User: A tryptophan sits on a strand of the YlzJ-like protein, at the site this antibody Fv faces. What suits the surface around it?

Target: MISEEQLDLYRVESTLLRVIRDVSPANDVRGIVVAWDDESVLIRKKNRRVVKLSRGYVYQPHGDERPPEYMLPQEPIEPDTVSDDDE

Starting Fv: VH: QVQLVQSGAEVKKPGSSVKVSCKASGGTFTRSTFHWVRQAPGQGLEWIGRIDAYNGETNYNQKFKGRATITADKSTSTAYMELSSLRSEDTAVYYCARIPNYGPIGVPYWGQGTLVTVSS VL: QIQLTQSPSSLSASVGDRVTITCSASSSIYDVYWYQQKPGKAPKAWIYYTQFLASGVPSRFSGSGSGTDYTLTISSLQPEDFATYYCQQRDSDPWTFGGGTKVEIK

Predicted structure:
């Protein structure tokens, strides 16, 4: 859970955050911290709407790499061999 | 637990001054702004101004420019509002409100109010 | 300065009624903040950032709006909801309040 010290630094600096909710990047939220309490963080999005998100999500600067545990599984693609598959 | 306790009611004559205190307990005093709001009998709420308890910066409603002075004393965790050149229309309940600088930002804690009556 | 106009100034309604209070700003603002005040008491924070309920506020209350037009709605009025409700803007100094809406229970 993100600390109050880190949240306050993000708020004061108006850091653009990526908020990661699950492994799907489509579910990320981007914005800046405006407020929080013990359980929730308020994020102002680019469209100026404020959303209330779990304080337990991952909050990181938007330019940082996603943590490995929040990357979508990508099955290795076996290279097609130069020989034909007889089946 | 955050609490704000204001000084007691006052009866004043026109032309005099009043200084209302607002003692804060709980939370970190310097991580708040303190606002003063008044309410005349049967009327709505009117913002007087604020002070940032960390750096002492003040902002005032222009209506009270030159008459209102807002201060804060870190050593006693007390905010003050002084209003000079009092008139009968200054009769009101004066509230202090503490707004934390961090979560939950924007949710004020209010004092109990101080009635100031200005009569000749 | 930004003026806030509340409507209606007062209303009388029965327990169980749906009540809607409006707050109109003289220019576009990002959010409004709502307060409940009972006679003889200080105002209480009720709704912040337009839509979020302050701690302890019943879920029958809701807030919405954008730009210049904002609302507070009580889905099913209860006797304890008798109070005056104020909206507030913080977009510019001086901070301003609406004139209030007094809600009376029949």
């Amino acid at each position: 859970m993100i600390s109050e010290e880190q949240l306050d630094l993000y708020r004061v600096e108006s850091t653009l955050l990526r908020v990661i909710r699950d492994v799907s990047p489509a579910n990320d939220v981007r914005g800046i911290v405006v407020a929080w309490d013990d359980e929730s963080v308020l994020i102002r999005k680019k469209n100026r709407r404020v959303v209330k998100l779990s304080r337990g999500y991952v909050y990181q600067p938007h330019g940082d790499e996603r943590p490995p545990e929040y990357m979508l599984p990508q099955e290795p693609i076996e290279p097609d061999t130069v020989s034909d598959d007889d089946e | 637990q955050v609490q704000l306790v204001q000084s007691g009611a006052e009866v004043k004559k026109p032309g005099s001054s009043v200084k209302v205190s607002c003692k804060a307990s709980g939370g970190t005093f310097t991580r708040s702004t303190f606002h003063w709001v008044r309410q005349a009998p049967g009327q709505g709420l009117e913002w007087i101004g604020r002070i940032d308890a960390y750096n002492g910066e003040t902002n005032y409603n222009q209506k009270f420019k030159g008459r209102a002075t807002i201060t804060a004393d870190k050593s006693t965790s007390t905010a003050y509002m002084e209003l000079s050149s009092l008139r009968s229309e200054d009769t009101a309940v004066y509230y202090c409100a503490r707004i934390p600088n961090y979560g939950p930002i924007g949710v004020p804690y209010w004092g109990q109010g101080t009635l100031v009556t200005v009569s000749s | 300065q930004i003026q806030l106009t509340q409507s209606p100034s007062s209303l009388s309604a029965s327990v169980g009624d749906r009540v809607t209070i409006t707050c109109s700003a003289s220019s576009s603002i990002y959010d409004v903040y709502w307060y409940q005040q009972k006679p003889g008491k200080a105002p209480k924070a009720w709704i912040y950032y337009t839509q979020f309920l302050a701690s302890g506020v019943p879920s029958r209350f809701s807030g919405s709006g954008s730009g210049t037009d904002y609302t507070l709605t009580i889905s099913s009025l209860q006797p304890e909801d008798f109070a005056t409700y104020y909206c507030q803007q913080r977009d510019s100094d001086p901070w301003t309040f609406g004139g209030g809406t007094k809600v009376e229970i029949k």

Advisor: That surface mixes hydrophobic and charged side chains. Every structure and binding effect described here is computed, not measured. H: and L: mark the binder's heavy and light chains, each numbered sequentially, and target residues have no prefix. The baseline is the best design so far.

User: What do L:D31K and L:F52W do together?

Advisor: L:D31 forms a salt bridge with R44, and L:F52 lies against V50, V51 and K52. The mutant scores below the start and has no reliable pose. Lysine may repel R44, but the two effects cannot be separated.

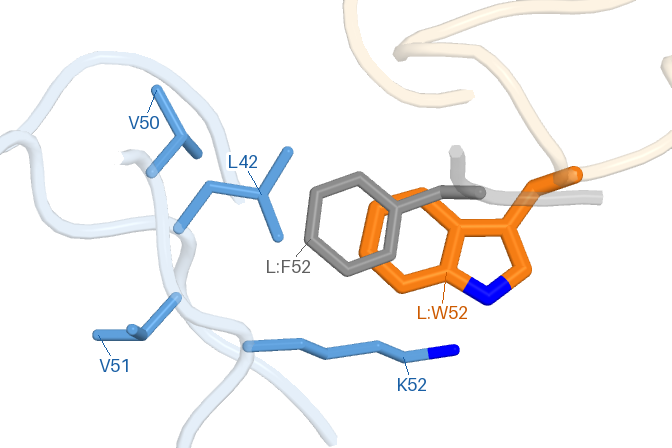
L:F52W beside L42, V50, V51 and K52, with the old side chain gray, the new orange and target residues blue. The close-ups each come from a single predicted structure, whose polar contacts are dashed; the text goes by what most predictions agree on, which may be fewer bonds.

User: And L:F52N alone?

Advisor: Removing the ring from that same strand brings a predicted loss. The pose is uncertain, though a small amide probably covers the valines poorly.

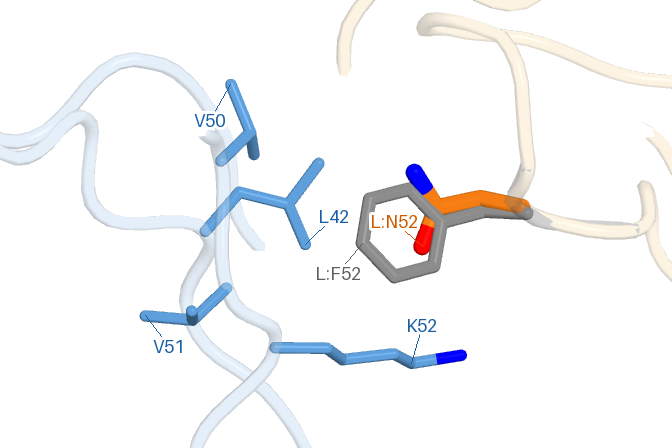
L:F52N, laid onto the earlier pose, near L42 and V50 to K52.

User: What about H:P104R with H:I105Y, in CDR-H3?

Advisor: H:P104 grazes the tryptophan, W36, and H:I105 rests on A35. The calculation favors the pair, which becomes the baseline. Arginine bridges to E4 and D38, while tyrosine covers A35 to D37 and L42 and hydrogen-bonds to D37. H:G103 also gains a backbone bond with W36. Either mutation could be responsible.

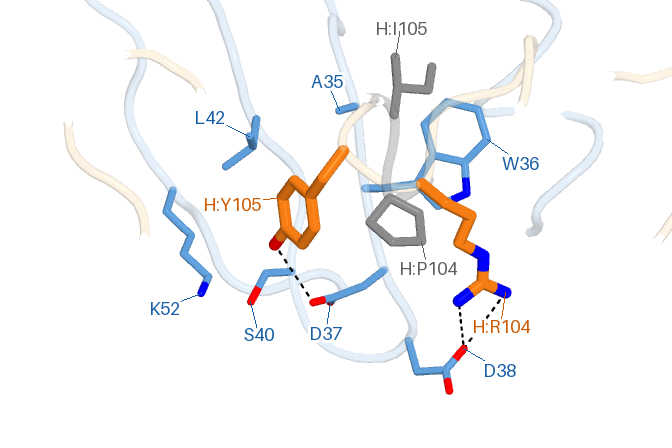
H:P104R and H:I105Y near A35 to D38 and L42.

User: H:G106P with L:Y30D?

Advisor: H:G106 has no lasting contact; L:Y30 touches R44 and R48, hydrogen-bonding to the latter. The predicted gain is large, and both mutations are kept. Aspartate forms a salt bridge with R48, while proline, still without steady contact, may stiffen CDR-H3. Their shares are unknown.

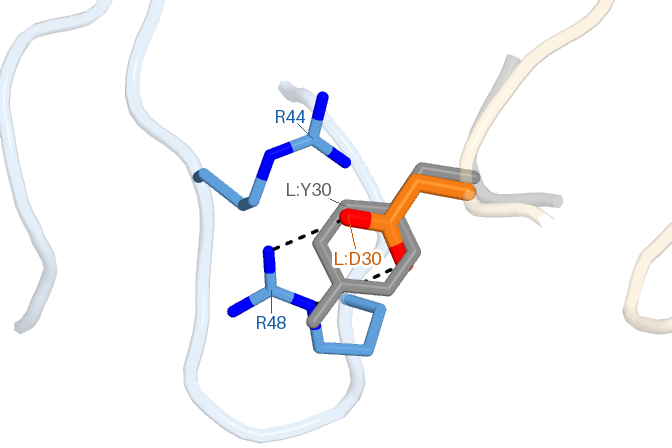
L:Y30D beside R44 and R48.

User: How does L:D30W fare?

Advisor: It gives up the salt bridge to R48, yet scores level with the baseline, so aspartate stays. Tryptophan lies against both arginines, suggesting that packing can substitute for charge pairing.

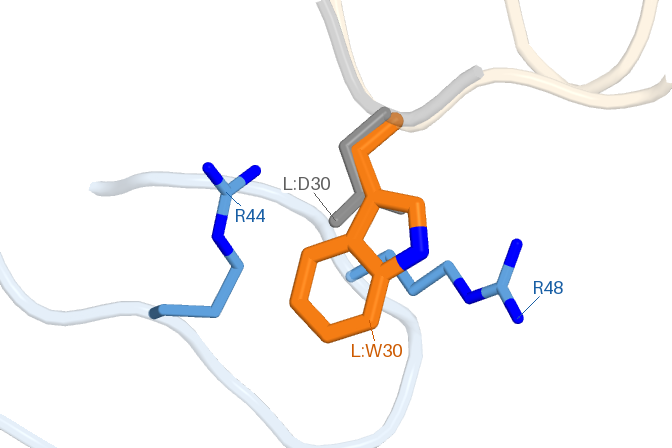
L:D30W beside R44 and R48.

User: L:Y48H with L:F52W?

Advisor: Framework residue L:Y48 only brushes L42 and K52, while L:F52 contacts V50 and K52. This mutant scores far below the baseline. Histidine still brushes L42, and tryptophan adds packing and a bond to the V50 backbone. H:R104 pairs with D38 but nears the like-charged R55. These contacts do not readily explain the drop.

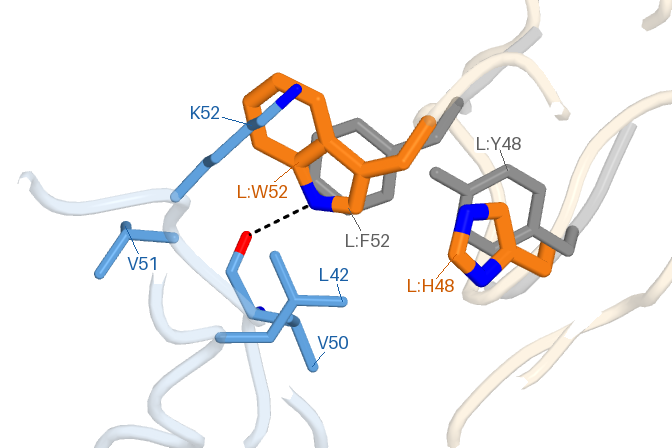
L:Y48H and L:F52W near L42 and V50 to K52.

User: L:Y48K with L:Y49F?

Advisor: Beside the lightly engaged L:Y48, L:Y49 covers V34, L42 and V50. The pair is strongly disfavored by the calculation. Lysine finds no stable partner, phenylalanine trades V50 for A35, and H:Y105 loses its bond to D37. A positive charge near K52 may contribute.

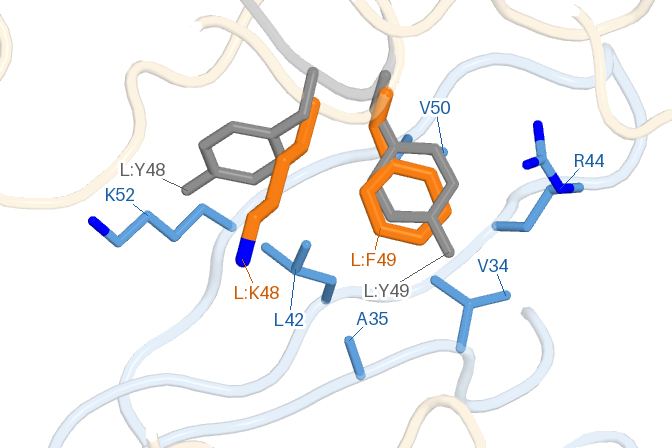
L:Y48K and L:Y49F near V34, A35, L42, V50 and K52.

User: And L:Y48W by itself?

Advisor: Although the tyrosine hardly reaches L42 and K52, replacing it is computed to be highly unfavorable. Tryptophan holds no steady contact, and H:Y105 loses its A35 packing and D37 bond, even as H:R104 packs more widely. Perhaps L:Y48 supports the neighboring loops, which would fit all three replacements.

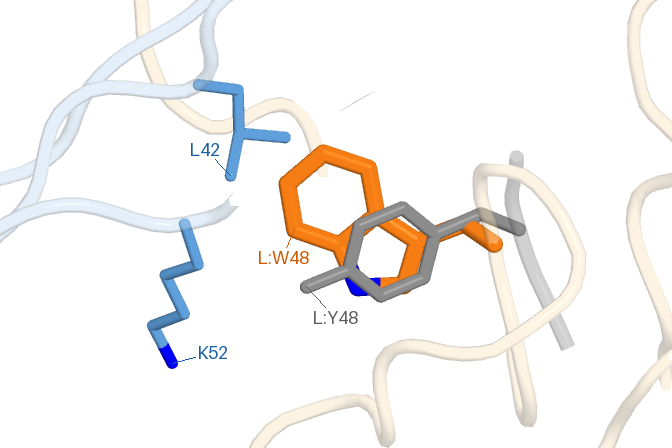
L:Y48W near L42 and K52.

User: What happens with H:Y105N and L:D30G?

Advisor: H:Y105 spans A35 to D37 and L42, and L:D30 pairs with R48. A large predicted loss follows. Asparagine hydrogen-bonds to the W36 backbone and D37 but leaves A35 and L42, while glycine merely grazes R44. Lost contact at either position could matter.

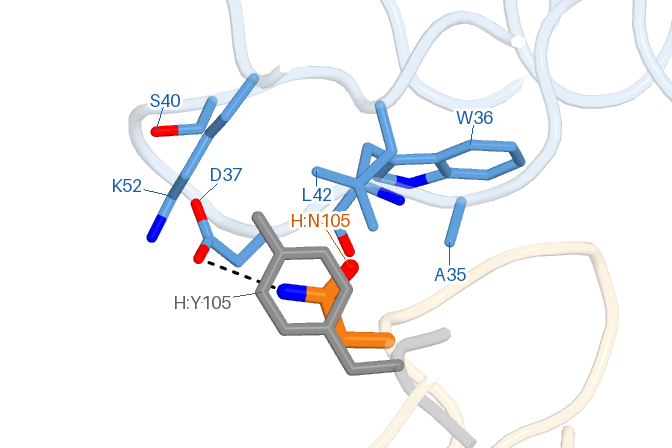
H:Y105N near A35, W36, D37 and L42.

User: H:G103R with L:Y49F?

Advisor: H:G103 bonds backbone to backbone with W36, and L:Y49 covers V34, L42 and V50. The mutant scores below the baseline. Those contacts all survive, though H:Y105 stops packing against W36, so the cause is unclear.

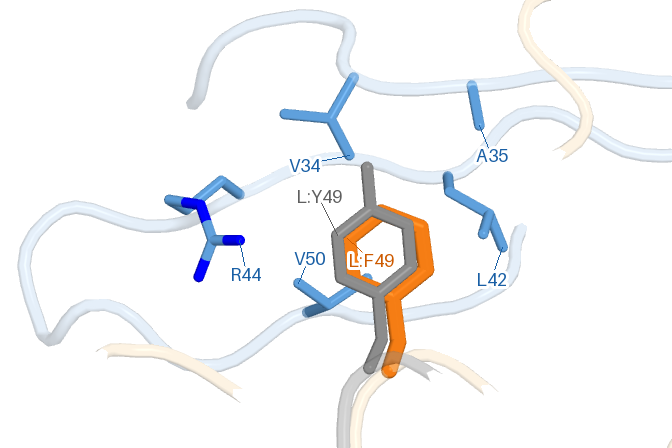
L:Y49F near V34, L42 and V50.

User: H:R31S with H:R104S?

Advisor: In this baseline, H:R31 of CDR-H1 forms a salt bridge with E4, while H:R104 just skims A35 and W36. The calculation disfavors the pair. H:S31 has no steady contact, and H:S104 makes a backbone bond with W36. Removing positive charge near acidic target residues is a plausible cost.

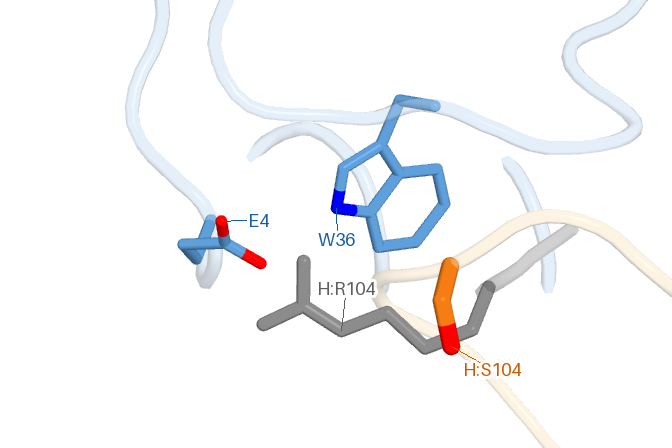
H:R104S near E4 and W36.

User: What does L:D30E do?

Advisor: It lengthens the acid that pairs with R48, and is computed to be unfavorable. Glutamate bridges to both R44 and R48, so the contacts do not explain this. Its extra flexibility might carry a cost.

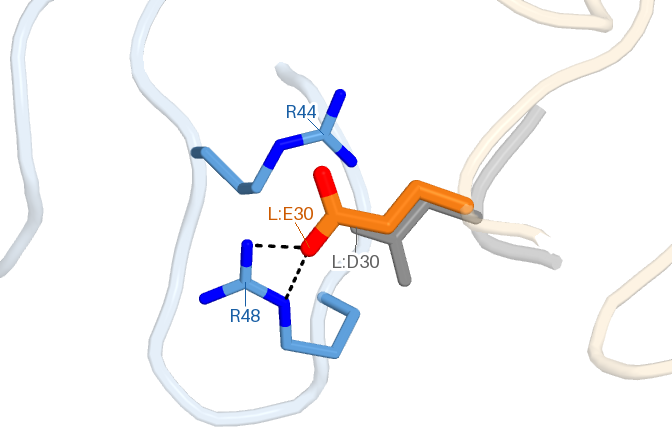
L:D30E beside R44 and R48.

User: H:Y102D?

Advisor: H:Y102 lightly touches D8, R11 and W36. The mutant scores above the baseline and replaces it. Aspartate is equally peripheral, but H:R104 now lies against W36 and D37 and bridges to D38, so the benefit may come through the loop's positioning.

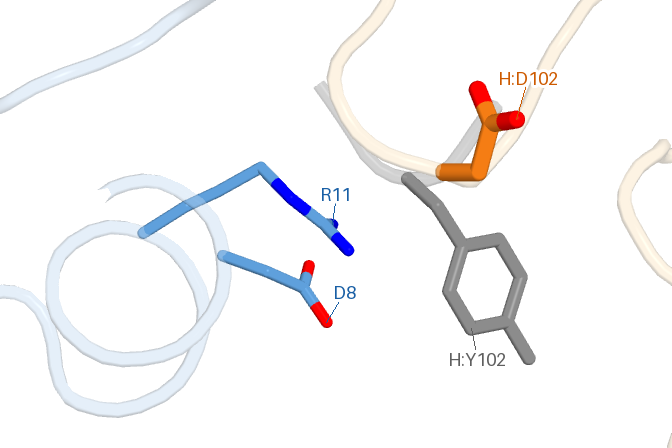
H:Y102D near D8 and R11.

User: H:Y105W with L:F52Y?

Advisor: H:Y105 covers A35 to D37 and L42, bonding to D37, and L:F52 meets L42, V50 and K52. The result is a predicted loss. Tryptophan bonds to the W36 backbone but packs only against L42 and K52, while tyrosine trades L42 and V50 packing for bonds to the V50 and K52 backbone. The new bonds may not repay the lost packing.

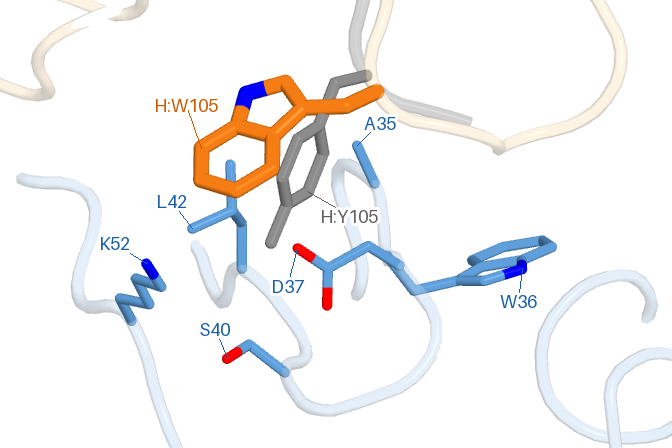
H:Y105W near A35 to D37, L42 and K52.

User: L:D31Q?

Advisor: This neutralizes the partner of R44, and the calculation disfavors it. Glutamine bonds to the R48 backbone instead, and L:D30 loses its packing against R44. Together with the lysine mutant, this suggests that negative charge matters here.

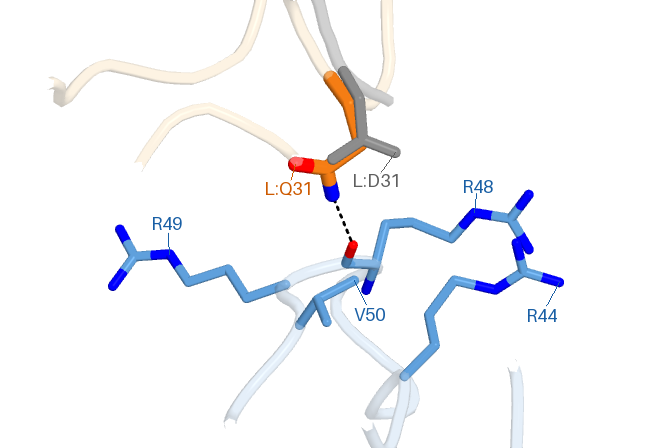
L:D31Q near R44 and R48 to V50.

User: H:Y105I with L:Q51N?

Advisor: H:Y105 still covers A35 to D37 and L42, while L:Q51 grazes V50. The pair is computed to be favorable and is kept. Isoleucine, the starting residue, now rests against W36 and D37 with a backbone bond to W36. Asparagine has no steady contact, L:Y48 gains a hydrogen bond to K52, and L:F52 leaves L42. The altered loop may suit isoleucine, but neither mutation is isolated.

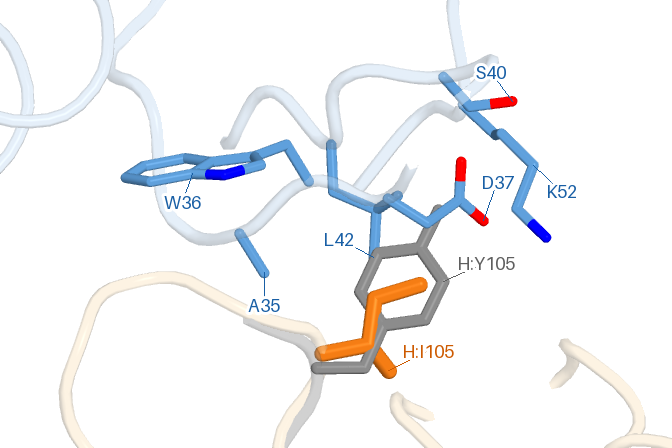
H:Y105I near A35 to D37, L42 and K52.

User: Which design comes out best overall?

Advisor: That mutant, which scores far above the start and has a confidently predicted interface. It carries H:Y102D, H:P104R, H:G106P, L:Y30D and L:Q51N.

Its sequence: VH: QVQLVQSGAEVKKPGSSVKVSCKASGGTFTRSTFHWVRQAPGQGLEWIGRIDAYNGETNYNQKFKGRATITADKSTSTAYMELSSLRSEDTAVYYCARIPNDGRIPVPYWGQGTLVTVSS VL: QIQLTQSPSSLSASVGDRVTITCSASSSIDDVYWYQQKPGKAPKAWIYYTNFLASGVPSRFSGSGSGTDYTLTISSLQPEDFATYYCQQRDSDPWTFGGGTKVEIK

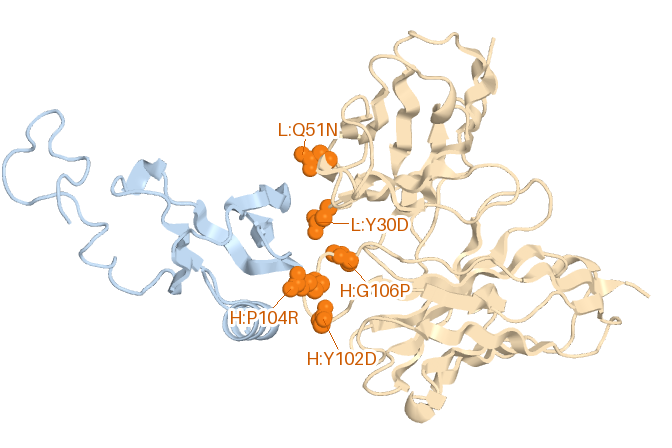
The final complex, target pale blue and binder pale orange, with side chains that differ from the start as orange spheres.

User: So what does this target want from a binder?

Advisor: The predictions favor a CDR-H3 that bonds to the W36 backbone through H:G103 and H:I105, with a hydrophobic side chain at H:105 and arginine at H:104 reaching E4 and D38. Aspartate is preferred to tyrosine at H:102.

On the light chain, they favor L:D31 against R44 and L:D30 against R48, although tryptophan does about as well at L:30. The aromatic L:Y49 and L:F52 cover V34, L42 and V50 to K52, with L:Y48 alongside.

They argue against replacing L:Y48, removing the charge at L:31, putting glutamate at L:30 or asparagine at L:52, and dropping H:R31 and H:R104 together. Extra contacts alone do not ensure a predicted gain.